Mutating a minibinder against LptA

The target is the lipopolysaccharide export system protein LptA from Halomonadaceae.

Target sequence: MKALIYTALAAACLVPLYATADNHQQQPVEVEADQLDLDQRAGTAVYTGDVEVRQGDMLIKGDEVEIQRNDEGELSRAIALGERAYLRQQPEDQEDPMEGWGRKVIYHVAERRVELIDQAEIIQQGDRFTGGRLEYFIDRDVVQARSDVENQEPQRIRMTLQPEE

Starting binder sequence: MKIEVEVYVDEDGRPKATAELSGRRFVLELQEDGSVDLYPDDADGSDEVELSLAEAREAVKAFRAQL

In silico complex, binder last:
């Protein structure tokens, strides 16, 4: 009869069930813009005019932002254009955000991957990284630099360190 | 993390270094404005460069410490 108290301590299994619910929900997407054009067949929304897109601690700014959703209605890609477009993402376990700029910024939500295209710049931990085209993998803290076309010189990554003090 | 760099001066008198970063040999080149350019030592085979930002920071710190 009293052995059921130990099986009720397997209610720790119930506590993990409560915790797992948080990992399966995508936070609401909030958009501020001057104009919205919907393409329901493509499942895309194009916002124009000083666009700001927020989801949790993610912020995207641009002159134009296209929002794509998956079959479940969740944000799958955000494509921002501007002079320059901007993205900020707060890593969950870090105090300092990653900030990125490019004339085109693409956020791939499921991959947690950011593409910064044309005049690419990343600021993280006060340090600045620049190049013509950069891809940033948020969870790995890794950047890939690529040439835009075959007849252009390979891209360089330029780094400026913040003073240590 | 510690990154070893080999510092040298090129034919034009510019400070440079080499380092192994992300499994690839990189050149670090000091610019006039104090920034550092990082690029692969070899130009063959790939237009894509992969680099850990943590490794890049440590390499640049080590480079500057030897200047």
């Amino acid at each position: 009869m009293k052995a059921l108290i130990y099986t009720a301590l397997a209610a720790a299994c119930l506590v993990p069930l409560y915790a797992t619910a948080d990992n399966h929900q995508q936070q609401p997407v909030e958009v501020e813009a001057d104009q919205l054009d919907l393409d329901q067949r493509a499942g895309t929304a194009v916002y124009t005019g000083d666009v700001e897109v927020r989801q949790g601690d993610m912020l995207i700014k641009g002159d134009e932002v296209e929002i794509q959703r998956n079959d479940e209605g969740e944000l799958s890609r955000a494509i921002a254009l501007g002079e320059r477009a901007y993205l900020r993402q707060q890593p969950e376990d870090q105090e300092d955000p990653m900030e990125g700029w490019g004339r085109k910024v693409i956020y791939h939500v499921a991959e947690r991957r950011v593409e910064l295209i044309d005049q690419a710049e990343i600021i993280q931990q006060g340090d600045r990284f620049t190049g013509g085209r950069l891809e940033y993998f948020i969870d790995r803290d890794v950047v890939q630099a690529r040439s835009d076309v075959e007849n252009q010189e390979p891209q360089r990554i330029r780094m400026t360190l913040q003073p240590e003090e | 993390m510690k990154i070893e760099v080999e510092v040298y001066v090129d034919e034009d008198g510019r400070p440079k270094a080499t380092a192994e970063l992300s499994g690839r040999r990189f050149v670090l080149e000091l610019q006039e404005d104090g920034s550092v350019d990082l690029y692969p030592d070899d130009a063959d085979g790939s237009d894509e460069v992969e680099l850990s930002l943590a490794e890049a920071r440590e390499a640049v710190k080590a480079f500057r410490a030897q200047l």

Every complex described here is a model, and every binding outcome is predicted rather than measured.

What happens in the first trial, when the binder changes from L to D at position 51?

Prediction: The modelled interface deteriorates, so the starting binder remains the working design. L51, on the binder's fifth strand, forms a backbone hydrogen bond with target V143, whereas aspartate only grazes target V142 and V143. A charge beside these nonpolar residues probably unsettles the strand pairing.

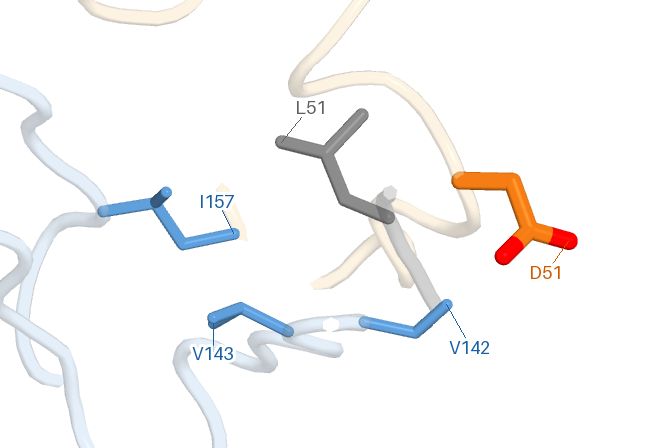
L to D at position 51, with the old side chain gray, the new one orange, and target V142, V143 and I157 blue. The close-ups each come from a single predicted structure, whose polar contacts are dashed; some don't hold up in repeat predictions, and the text doesn't count them.

How does L to I at position 53, in the binder's helix, fare?

Prediction: The modelled interface holds steady, and leucine stays. Both residues rest against target F129, D141 and V143. Isoleucine adds a backbone hydrogen bond with D141, without evident benefit.

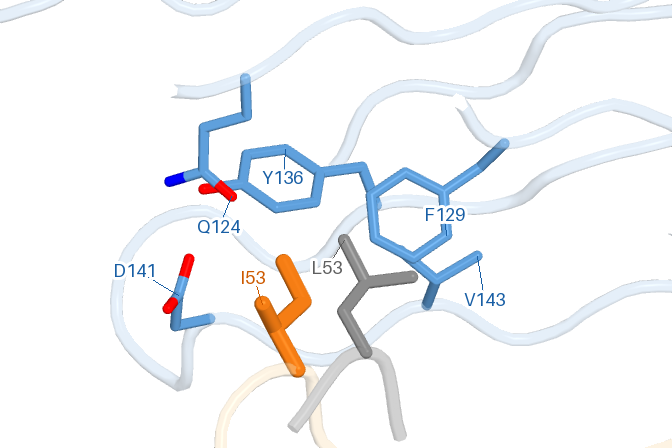
L to I at position 53, beside target F129, D141 and V143.

What comes of E to S at position 50, on the fifth strand?

Prediction: Little changes, and the mutation is set aside. Glutamate forms a salt bridge with target R140, touches V142 and hydrogen-bonds to Q144. Serine keeps only a contact with Q144, suggesting that those polar bonds add little overall.

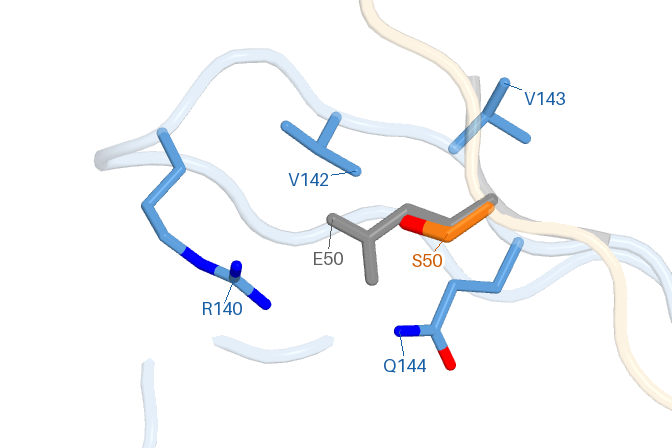
E to S at position 50, with target R140, V142 and Q144.

What does R to G at position 57, in the helix, do?

Prediction: The modelled interface deteriorates, and arginine is retained. It forms a salt bridge with target D127, hydrogen-bonds to the Q124 backbone and lies against L161. With glycine, the binder cannot be placed reliably. Losing those contacts, loosening the helix, or both could be responsible.

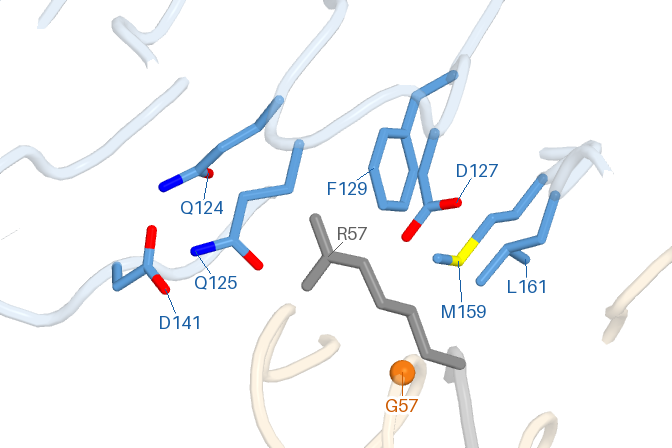
R to G at position 57, near target Q124, D127 and L161.

Back on the fifth strand, what about E to M at position 50?

Prediction: The result is about level, so glutamate stays. Like serine, methionine touches target Q144 and gives up the salt bridge to R140. This position appears to accept quite different side chains.

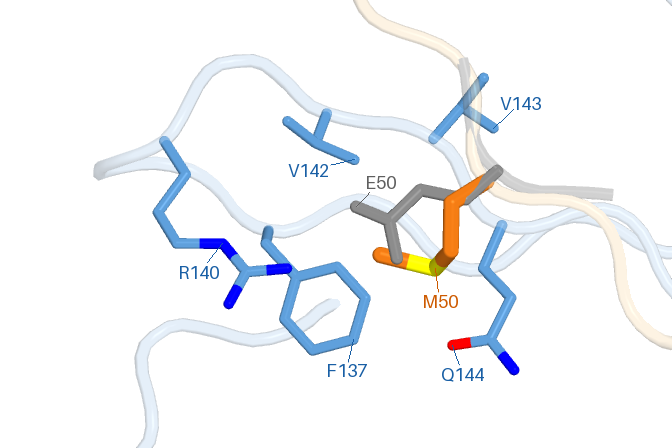
E to M at position 50, with target R140, V142 and Q144.

What follows from L to M at position 38, on the fourth strand?

Prediction: The modelled interface improves, and M38 enters the working design. Leucine already touches target M159; methionine keeps that contact and adds a backbone hydrogen bond to it. Binder F26 and L51 now reach M159 too. The flexible, unbranched side chain may let the strands settle closer together.

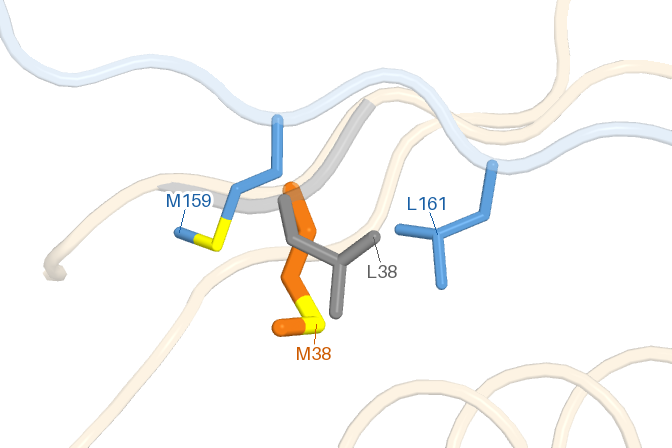
L to M at position 38, near target M159 and L161, with the old binder overlaid on the new pose.

What if one trial combines P to H at position 15, D to E at position 37 and A to V at position 56?

Prediction: Together they improve the modelled interface, and all three are carried forward. In the helix, alanine only brushes target L161, while the larger valine meets both M159 and L161. On the fourth strand, E37 keeps aspartate's salt bridge to target R158 but loses its hydrogen bond to T160. Position 15, on the second strand, has no consistent target contact either way. Fuller hydrophobic packing is a plausible cause, but no mutation is tested alone.

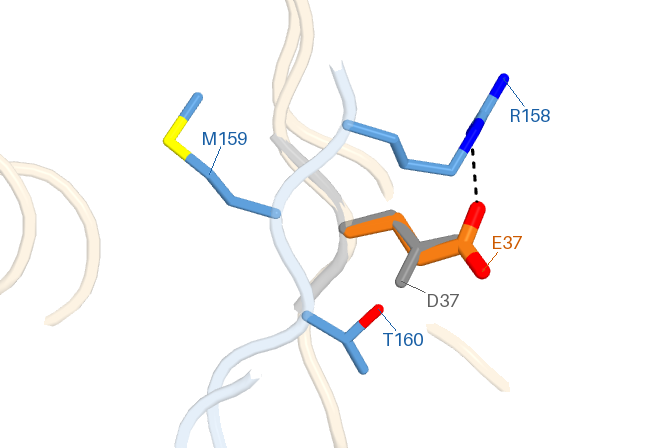
D to E at position 37, alongside target R158, M159 and T160.

How does the fourth strand respond to S to E at position 35, V to I at position 36 and M to L at position 38?

Prediction: The modelled interface deteriorates sharply, and none is kept. Position 35 trades contact with target P163 for salt bridges to R128 and R158 and a hydrogen bond to T160. The binder shifts: position 36 pairs with target M159 instead of L161, and position 38 with I157 instead of M159. This two-residue slip probably outweighs the new bonds, though it cannot be pinned on one mutation.

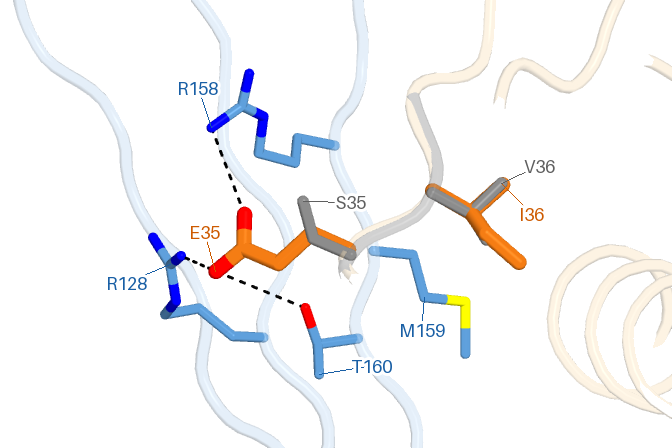
S to E at position 35 and V to I at position 36, near target R128, R158, M159 and T160, with the old binder overlaid on the new pose.

What is the effect of L to F at position 53, in the helix?

Prediction: The modelled interface is much the same, and leucine remains. Phenylalanine keeps target F129 and V143, loses D141, and reaches I122, Q124 and D127. As the isoleucine trial also suggests, this patch accommodates sizeable hydrophobic side chains of several shapes.

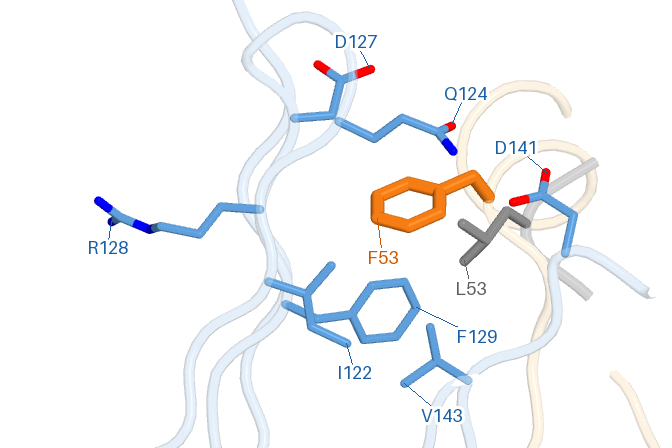
L to F at position 53, among target I122, Q124, D127, F129 and V143.

Near the end of the helix, what does R to D at position 64 bring?

Prediction: A large deterioration follows, so arginine stays. It hydrogen-bonds to the backbone of target Q162 and lies against E164, while aspartate finds no lasting contact. Binder F26 and M38 also lose their packing against target M159. Aspartate is probably too short, and E164 may repel it.

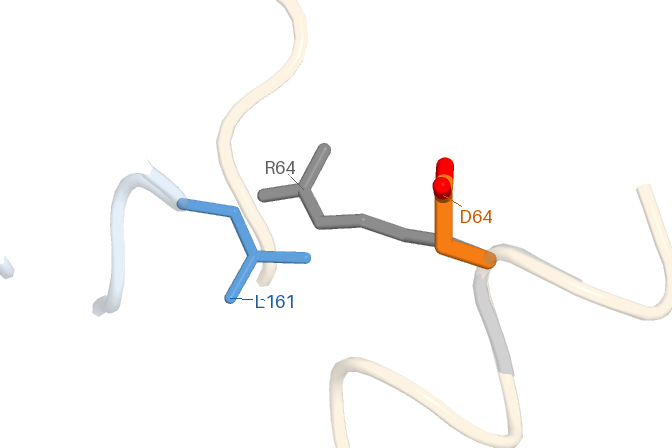
R to D at position 64, with target L161 and the old binder overlaid on the new pose.

What results from E to A at position 48, L to A at position 53 and V to I at position 60?

Prediction: The modelled interface deteriorates severely, and all three are discarded. Beforehand, E48 on the fifth strand touches target R146, while in the helix L53 covers target F129, D141 and V143, and V60 meets target L161. Afterwards, no dependable binding arrangement emerges. Removing leucine's bulk may matter, but this trial cannot separate the mutations.

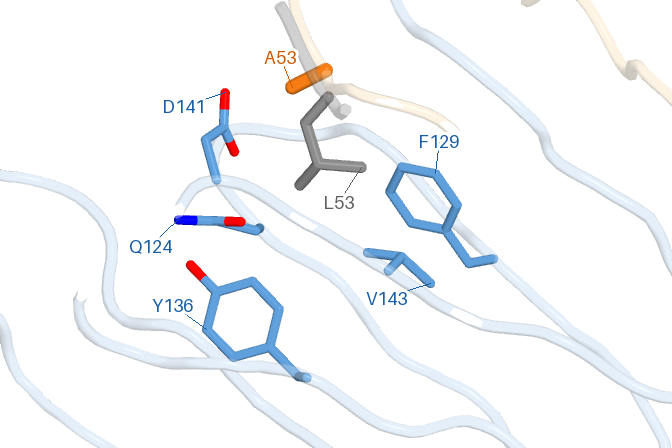
L to A at position 53, beside target F129, D141 and V143.

How does Y to F at position 39, on the fourth strand, turn out?

Prediction: The modelled interface is essentially unchanged, and tyrosine is kept. Either ring lies against target R158, so the hydroxyl seems dispensable.

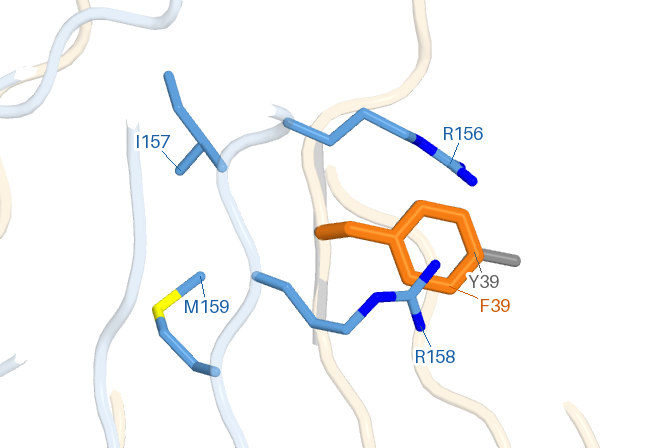
Y to F at position 39, near target R156 and R158.

On the same strand, what happens with V to N at position 36?

Prediction: This mutation makes the modelled interface deteriorate and is dropped. Asparagine preserves valine's backbone pairing with target L161 and adds another hydrogen bond to that backbone. However, binder L53 loses target V143, and binder V56 loses target M159. The extra polar bond may come at the expense of hydrophobic packing.

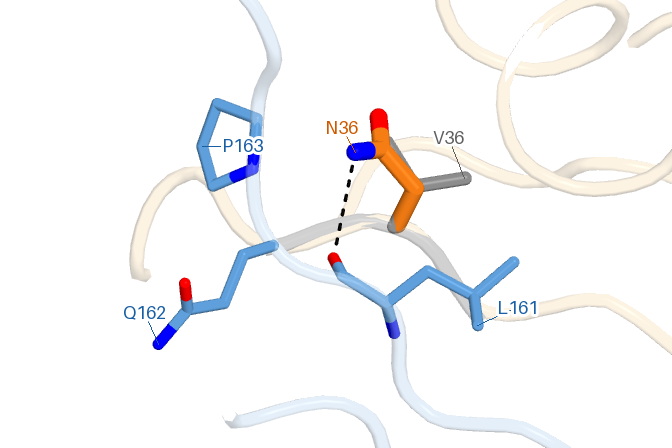
V to N at position 36, alongside target L161, Q162 and P163.

Where does G to D at position 34, also on the fourth strand, lead?

Prediction: The modelled interface deteriorates greatly, and glycine stays. Both residues merely skim target P163, so the local contact does not explain it. Elsewhere, binder F26 and M38 lose their packing against target M159. Perhaps glycine permits a backbone shape that seats the strand.

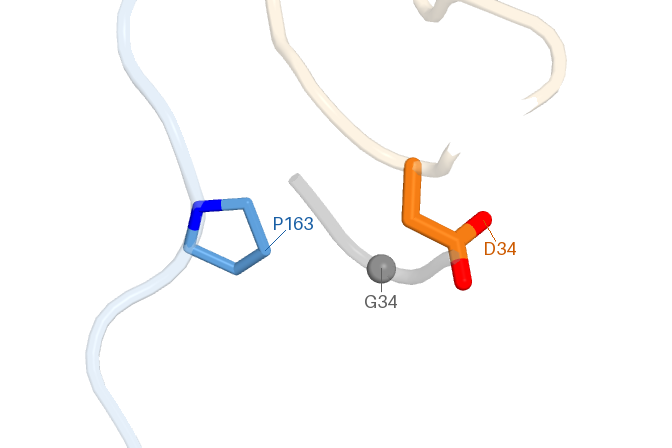
G to D at position 34, next to target P163.

What about Y to L at position 39?

Prediction: There is a steep deterioration, and tyrosine remains. Leucine still touches target R158, although binder R64 loses target E164. Since phenylalanine is tolerated, a flat aromatic ring may be what counts, possibly by stacking against the charged group of R158.

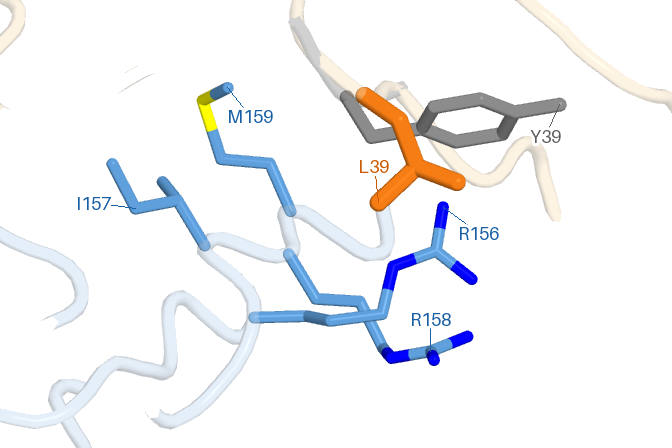
Y to L at position 39, near target R156 and R158.

One residue along, what does P to I at position 40 do?

Prediction: The modelled interface improves, and I40 joins the working design. Both residues contact target I157, but binder M38 now also reaches target L161, and the backbone of binder D47 gains a hydrogen bond to target S147. Isoleucine generally suits strands better than proline, which may help the surrounding segments settle.

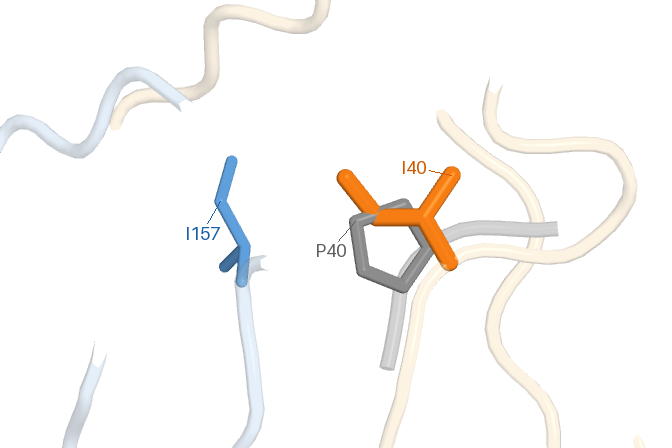
P to I at position 40, against target I157.

This working design is the best overall, with a modelled interface greatly improved over the start. It carries H15, E37, M38, I40 and V56.

Final binder sequence: MKIEVEVYVDEDGRHKATAELSGRRFVLELQEDGSVEMYIDDADGSDEVELSLAEVREAVKAFRAQL

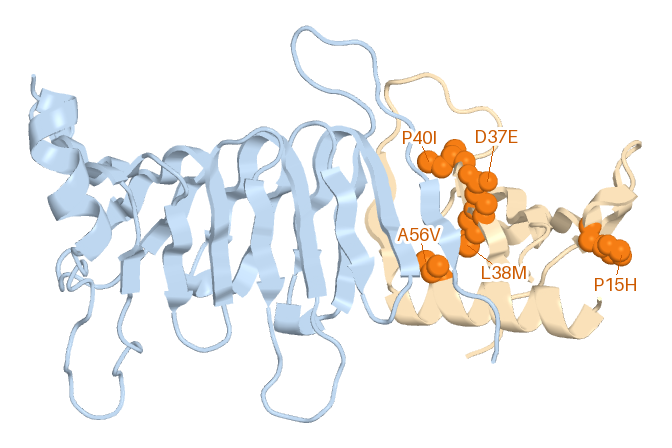
The final complex, with the target pale blue, the binder pale orange and the side chains that differ from the start as orange spheres.

Against LptA, the predictions favor a binder that pairs backbones along two stretches: binder positions 36 and 38 with target L161 and M159, and binder positions 47, 49 and 51 with target S147, A145 and V143. They favor hydrophobic side chains around target M159 and L161, supplied by binder F26, M38, L51, V56 and V60, along with isoleucine at position 40 and a sizeable nonpolar residue at 53. Around that core, the preferred binder has arginines at 57 and 64 facing target D127 and E164, and an acid at 37 and an aromatic ring at 39 beside target R158. Position 50 is permissive.

The predictions disfavor aspartate at binder positions 34, 51 and 64, asparagine at 36, leucine at 39 and glycine at 57. They also weigh against extra polar bonds that come with a slipped strand or lost hydrophobic packing.